# Swapping side chains on a nanobody against an SRPBCC family protein

The target was an SRPBCC family protein from Gammaproteobacteria: MPKQRIAITQDFPASRDAVFAHLTDHNKVGPILGAKMERIKDGDDAPNGVHSVRKVSIGPLSFEETVVRHEPPARMEYTVTSKAPIKNHRGIMLFEDTSDGCRLHYEILFDGRLPFTGGLIRKQLEAAIRKGLSRYARSLA

The starting binder was a 113-residue nanobody: QVQLQESGGGLVQAGGSLRLSCAASGNDFSPFPVGWYRQAPGKEREFVAAITGDGSTNYADSVKGRFTISRDNAKNTVYLQMNSLKPEDTAVYYCASGIDGYWGQGTQVTVSS

Predicted complex (target, then binder):
């Protein structure tokens, strides 16, 4: 089991379909998650579906993530599939309806490639994602 | 593909200071975490300090307040400023890059009482 875990719950005042579509669009989600992102390979049955690949860029750092599960509007999972400062990575987005919109449960598991760097990466990544998701939720209100 | 070279080690009296450098050639490692680790004779390698590409840092409890890690991305170099040195800090100090896990050759720090 990877040693680092991020777990975020975020409510949105918008439909689950709309939020799912936005947060799983590789060409739109980057600013929300604190990175530049671009779809570089379409998925098997849909552009952002299973086996689609996105290039993630944070300054001069770049790496690739591949979607491994895509069940709109409820679930998307992805993993890092290129050289990166993290390993054993899985991202999991689960969406459910609420009375006022929808709720995201977002889990990210990984290890740092260097010893004792995983916790530092986790803190920075979690802070950026929480801030971006909160800002996105406010933009929908 | 990243080649790392530590420098700045030496012999110093207790209470003294040294500044270690970790210079990279080949690839730019500025976006990746860099860590300093040390190994004293007969002991296991231990963590000293790490810095991310955006400048966030982490320190072992034994060095907090005495050591400062920093980076100069224009020079592709990471530094470890070591103040208030103690004999217990005597070790070979290694740097490593988070892009590929390469380690430097190490630089010896010896703190005399």
């Amino acid at each position: 089991m990877p040693k680092q875990r991020i777990a975020i719950t975020q409510d949105f005042p918008a439909s689950r379909d709309a939020v799912f579509a936005h947060l799983t669009d590789h060409n739109k989600v980057g600013p929300i998650l604190g990175a530049k992102m671009e779809r570089i390979k379409d998925g098997d049955d849909a552009p952002n579906g299973v086996h689609s690949v996105r290039k993630v860029s944070i300054g001069p750092l770049s790496f690739e993530e591949t979607v491994v599960r895509h069940e709109p509007p409820a679930r998307m999972e992805y993993t890092v599939t290129s050289k990166a400062p993290i390993k054993n990575h899985r991202g999991i987005m689960l969406f459910e309806d609420t009375s006022d919109g929808c709720r995201l449960h977002y889990e990210i598991l990984f290890d740092g490639r260097l010893p004792f760097t995983g916790g530092l990466i986790r803190k920075q990544l979690e802070a950026a994602i929480r801030k971006g998701l909160s800002r996105y939720a406010r933009s929908l209100a | 593909q990243v080649q790392l070279q530590e420098s700045g080690g030496g012999l110093v009296q207790a209470g003294g200071s040294l500044r270690l450098s970790c210079a990279a050639s080949g690839n730019d490692f500025s976006p990746f975490p860099v860590g300093w680790y040390r190994q004293a004779p007969g002991k296991e390698r231990e963590f000293v300090a790490a810095i991310t590409g955006d400048g966030s840092t982490n320190y072992a409890d034994s060095v907090k307040g005495r050591f400062t890690i920093s980076r100069d991305n224009a020079k592709n170099t990471v530094y470890l400023q070591m103040n208030s040195l103690k004999p217990e800090d005597t070790a070979v100090y290694y740097c490593a890059s988070g892009i590929d896990g390469y380690w430097g050759q190490g630089t010896q720090v010896t703190v005399s009482s």

All structures and binding effects described here were inferred by computation rather than observed. Residues are numbered sequentially along each chain, not by an antibody scheme.

The site was largely nonpolar. Binder CDR1 residues P31, F32 and P33 covered target P60, L61, P85, T117 and I121. Binder Y37, F47 and A96 met the target loop at L114, P115 and F116, while binder T52 and N58 rested on L120 in a target helix. This design was the first reference, the best so far against which each mutant was judged.

## T52→L

In CDR2, binder T52 lay against target L120. Once T52→L was made, the binder was predicted to grip the target more tightly, and this mutant became the reference. Leucine kept L120 and reached target I121, which binder P33 gave up. A longer, nonpolar side chain probably suited this greasy helix face.

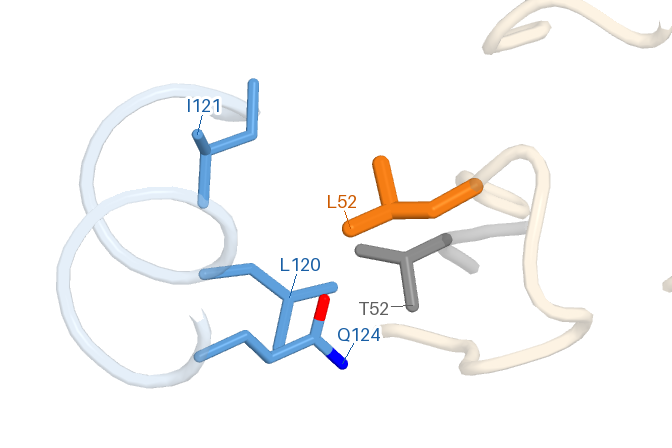
T52→L, with the old side chain gray, the new one orange, and target L120, I121 and Q124 blue. Here and below, any dashes link polar atoms that lie close in one sampled model; the text counts only contacts that most of the models share.

## G35→S/S97→H

Binder G35 in CDR1 and S97 in CDR3 both grazed target L114. Carrying these swaps, the binder formed a far weaker computed interaction than the reference, and neither was kept. No reliable placement on the target emerged. Crowding near L114 was plausible, though neither swap could be blamed alone.

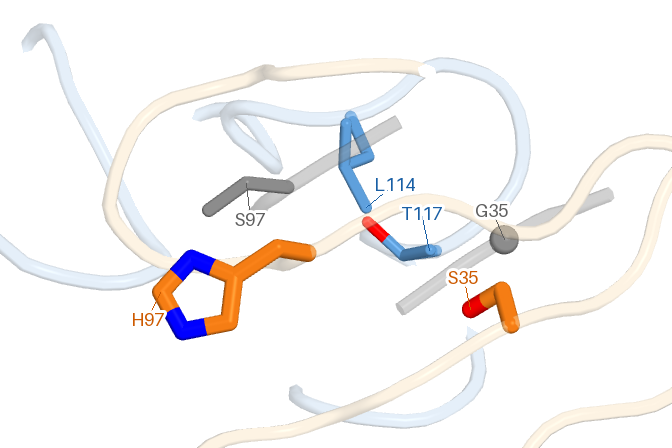
G35→S/S97→H near target L114 and T117.

## N58→R

Binder N58 in CDR2 now only brushed target F116 and L120. With N58→R, the binder was expected to bind much as before, so the reference stood. Arginine pressed against both residues and hydrogen-bonded to the F116 backbone. The cost of restraining a long, charged side chain may have offset those gains.

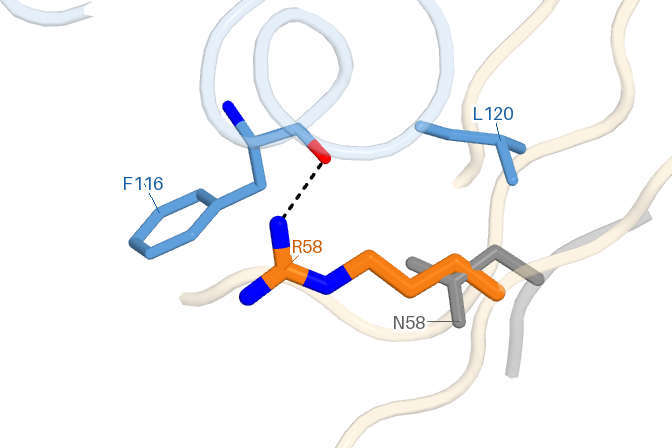
N58→R beside target F116 and L120.

## A50→E

Binder A50, also in CDR2, made light contact with target T117. Under A50→E, the modelled interaction was strongly disfavoured, and alanine stayed. The mutant had no dependable bound arrangement, perhaps because glutamate brought bulk and charge into a tight, mostly nonpolar space.

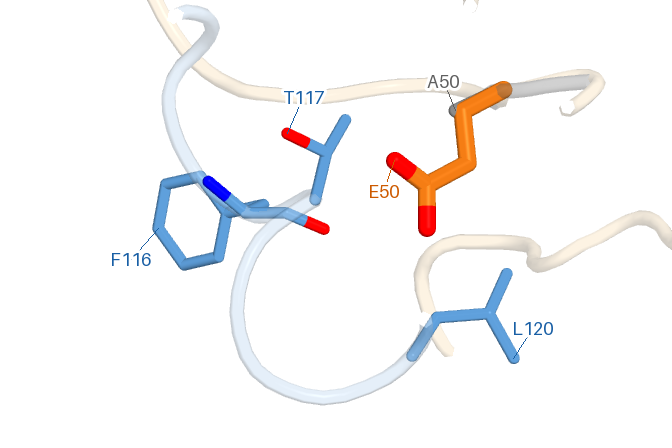
A50→E laid onto the earlier design's pose, near target F116, T117 and L120.

## G53→W/I99→Y

Binder G53 in CDR2 had no lasting contact. In CDR3, I99 leaned on target K83 and hydrogen-bonded through its backbone to target R113. With both swaps made, the predicted grip was far tighter, and the mutant became the reference.

W53 settled against target L61, P85 and I121, while Y99 retained isoleucine's contacts. The new nonpolar packing suggested a role for tryptophan, but the gain belonged to the pair.

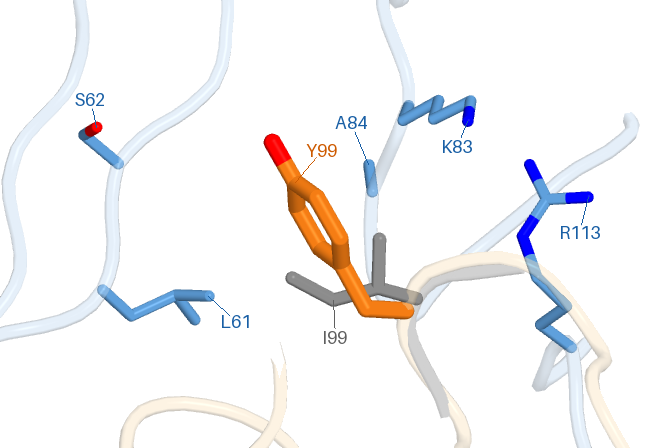
I99→Y among target L61, S62, K83, A84 and R113.

## P33→N/G35→L/D54→N/Y99→R

Binder P33 rested on target P85, G35 grazed target L114, D54 hydrogen-bonded to target Q124, and Y99 held target K83 and R113. Carrying all four swaps, the binder had a far weaker predicted interaction, and the set was dropped.

Without a trustworthy complex, the cause remained open. Polar asparagine facing target P85, or added bulk at binder position 35, could have contributed.

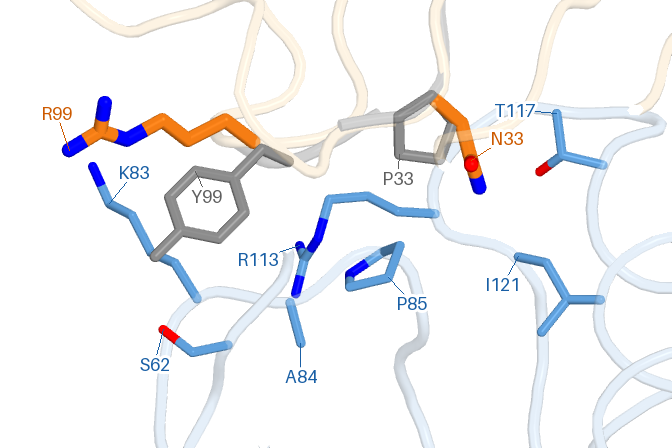
Y99→R and P33→N laid onto the earlier design's pose, near target K83, P85, R113 and T117.

## G35→L/A50→Q/L52→Y/G98→Y

Binder L52 sat against target L120 and I121. The other contacts were faint: G35 with target L114, A50 with target T117, and G98 with target A84, P85, R113 and L114. With these swaps, the binder was expected to bind far less avidly, leaving the reference unchanged.

No convincing placement was found. Every swap enlarged a side chain, so together they may have kept the surfaces apart.

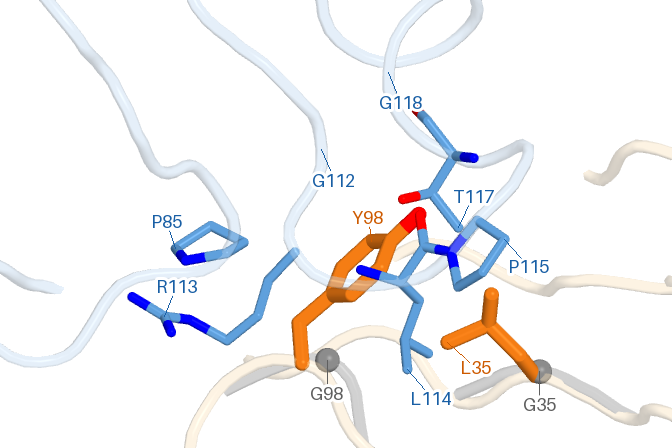
G98→Y and G35→L laid onto the earlier design's pose, near target P85, R113, L114 and T117.

## D28→S

Binder D28 in CDR1 had no consistent partner on the target. Under D28→S, the computed interaction was essentially unaffected, and the swap was not adopted. Serine found no partner either, suggesting that the charge here mattered little.

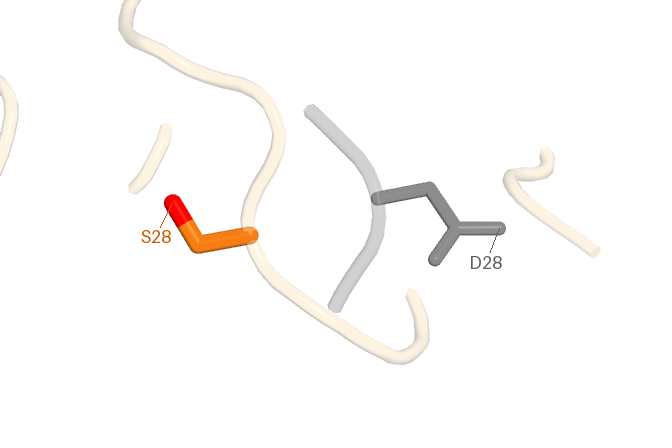
D28→S, with no target residue near enough to draw.

## G98→A

In CDR3, binder G98 skimmed target A84, P85, R113 and L114. After G98→A, the binder was predicted to grip about as tightly as the reference, which was retained. The added methyl group nestled against P85 and L114. There was apparently room for it, but little to gain.

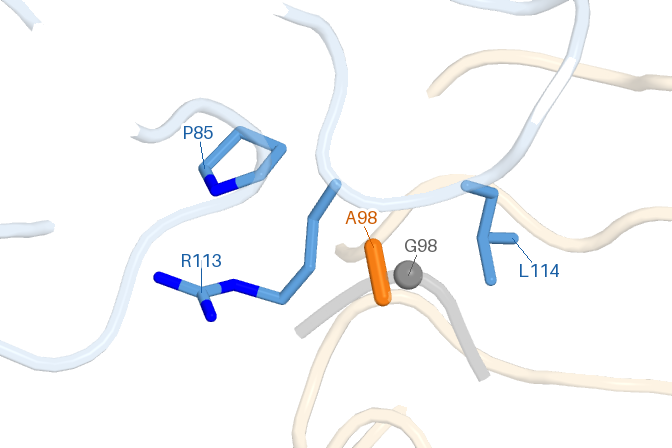
G98→A beside target P85, R113 and L114.

## F29→S

Binder F29 in CDR1 made no sustained contact with the target. Carrying F29→S, the binder formed a stronger modelled interaction and became the reference.

Serine also lacked a steady contact, but other residues shifted. Binder S30 replaced P31 against target P60, P33 gained target T117, and Y99 gained target L61. Removing the ring may have let CDR1 settle differently.

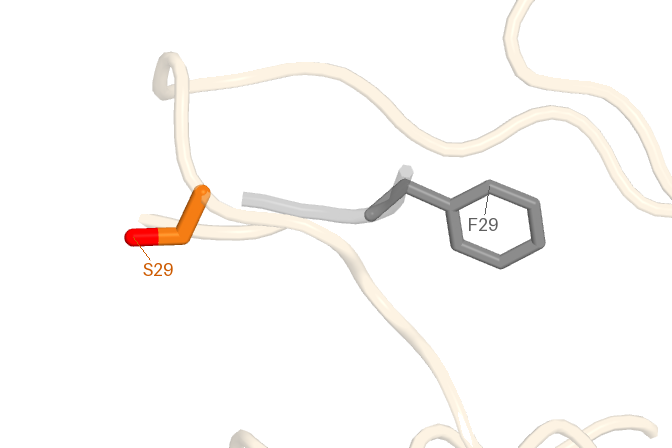
F29→S, with the old binder laid onto the new pose and no target residue near enough to draw.

## Y99→L

Binder Y99 now lay across target L61, K83 and A84 and hydrogen-bonded to the backbone of target S62. With Y99→L, the binder was expected to bind less avidly, so tyrosine stayed.

Of those partners leucine kept only K83, although its backbone bonded to target R113. Binder P31 regained target P60, but the salt bridge from binder D100 to K83 vanished, as did packing of P33 on target T117 and W103 on target L114. Leucine probably could not span the patch as a ring did.

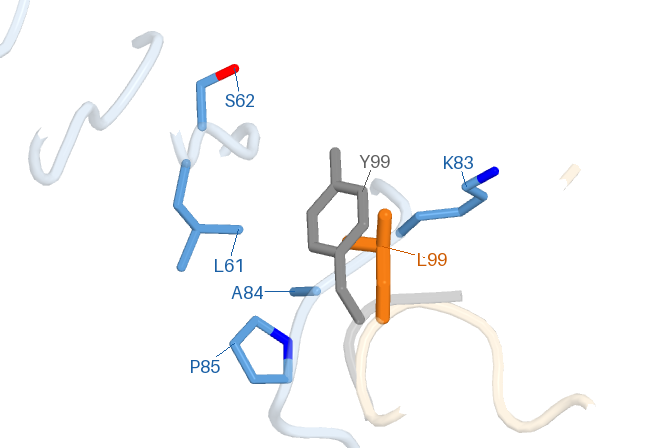
Y99→L among target L61, S62, K83, A84 and P85.

## A96→S

Binder A96 in CDR3 abutted target L114. Under A96→S, the predicted interaction was disfavoured, and the swap was discarded. Serine only brushed L114, and binder W103 lost its packing there, though Y99 gained a backbone hydrogen bond to target R113. A hydroxyl likely suited this nonpolar cluster poorly.

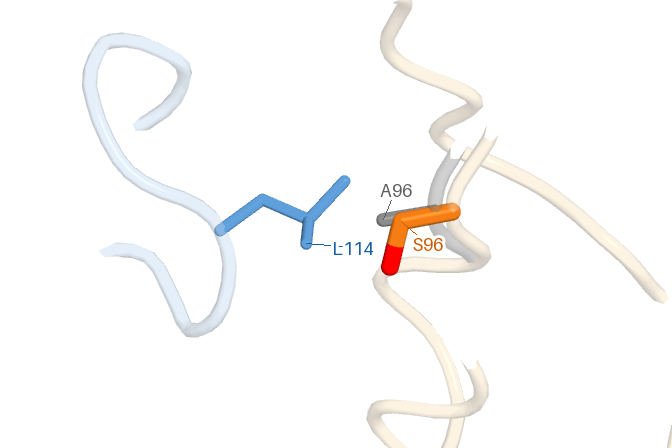
A96→S beside target L114.

## D28→S/P33→L/V34→I/D54→S

Binder D28 and V34 had no stable contacts. P33 rested on target P85 and T117, while D54 touched and hydrogen-bonded to target Q124. Once these swaps were made, the computed grip tightened, and all four entered the reference.

L33 lay against target T117 and I121, S54 kept the hydrogen bond, S28 grazed target P60, and I34 remained without a partner. Binder S29 now touched target L61 and hydrogen-bonded to the backbone of target P60 and S62. Meanwhile, binder S30, L52 and W53 lost target P60, I121 and L61, respectively. Leucine's fit on the helix and a better-anchored CDR1 may both have helped, but their shares could not be separated.

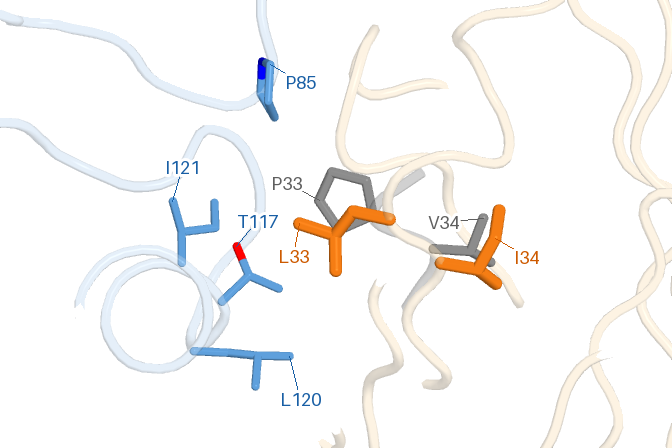
P33→L and V34→I near target P85, T117, L120 and I121.

## Y99→F

Binder Y99 covered target L61, K83 and A84, with its backbone bonded to target R113. Carrying Y99→F, the binder roughly matched the reference in predicted strength, and tyrosine was retained. Phenylalanine preserved the packing without the R113 bond. Together with the leucine result, this suggested that the ring mattered more than its hydroxyl.

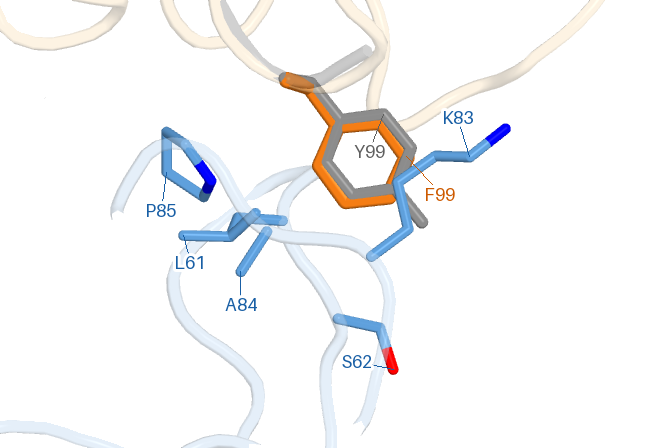
Y99→F among target L61, S62, K83, A84 and P85.

## F32→M

In CDR1, binder F32 bridged target P60, L61 and P85. With F32→M, the binder was expected to bind less avidly, and the reference held. Methionine kept only P60. Binder W53 moved from P60 to L61 and P85, and L52 regained target I121, but this apparently did not make up for the lost ring.

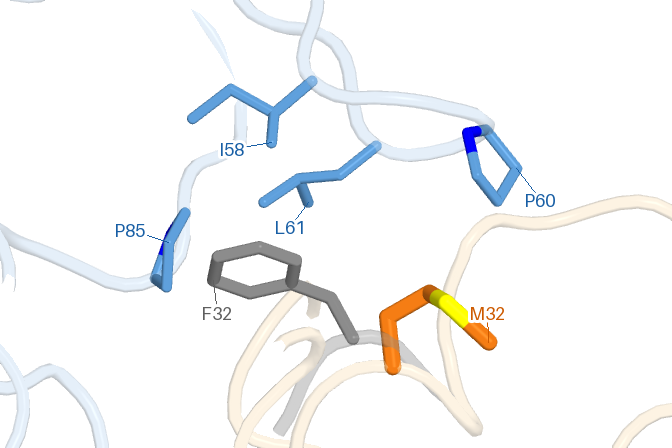
F32→M beside target I58, P60, L61 and P85.

## The resulting design

The best design carried D28→S/F29→S/P33→L/V34→I/T52→L/G53→W/D54→S/I99→Y and was predicted to bind far better than the start, with a confidently modelled interface.

Its sequence was: QVQLQESGGGLVQAGGSLRLSCAASGNSSSPFLIGWYRQAPGKEREFVAAILWSGSTNYADSVKGRFTISRDNAKNTVYLQMNSLKPEDTAVYYCASGYDGYWGQGTQVTVSS

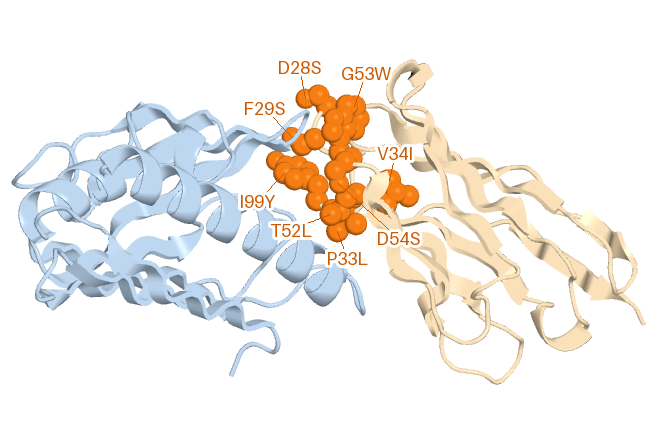
The whole complex, with the target pale blue, the binder pale orange, and side chains that differ from the start as orange spheres.

## What this target wants from a binder

The predictions favoured aromatic rings around target P60, L61 and K83 to P85: phenylalanine at binder position 32 and tyrosine or phenylalanine at 99. Leucine at 52 suited the target helix. Binder W53, finally on target G59 and P60, and L33, on the helix, belonged to favoured combinations but were never tested alone. Around target L114 to F116, alanine at 96 was preferred to serine, alongside the unvaried framework residues Y37, F47 and W103. Small polar side chains completed the interface, with binder S29 bonding to the target backbone and S54 to target Q124.

The predictions argued against removing the rings at 32 and 99, adding polarity at 96, or placing glutamate at 50. Every mutant that enlarged binder G35 or A50 fared far worse, although only A50→E was tested alone, so the models favoured keeping both small.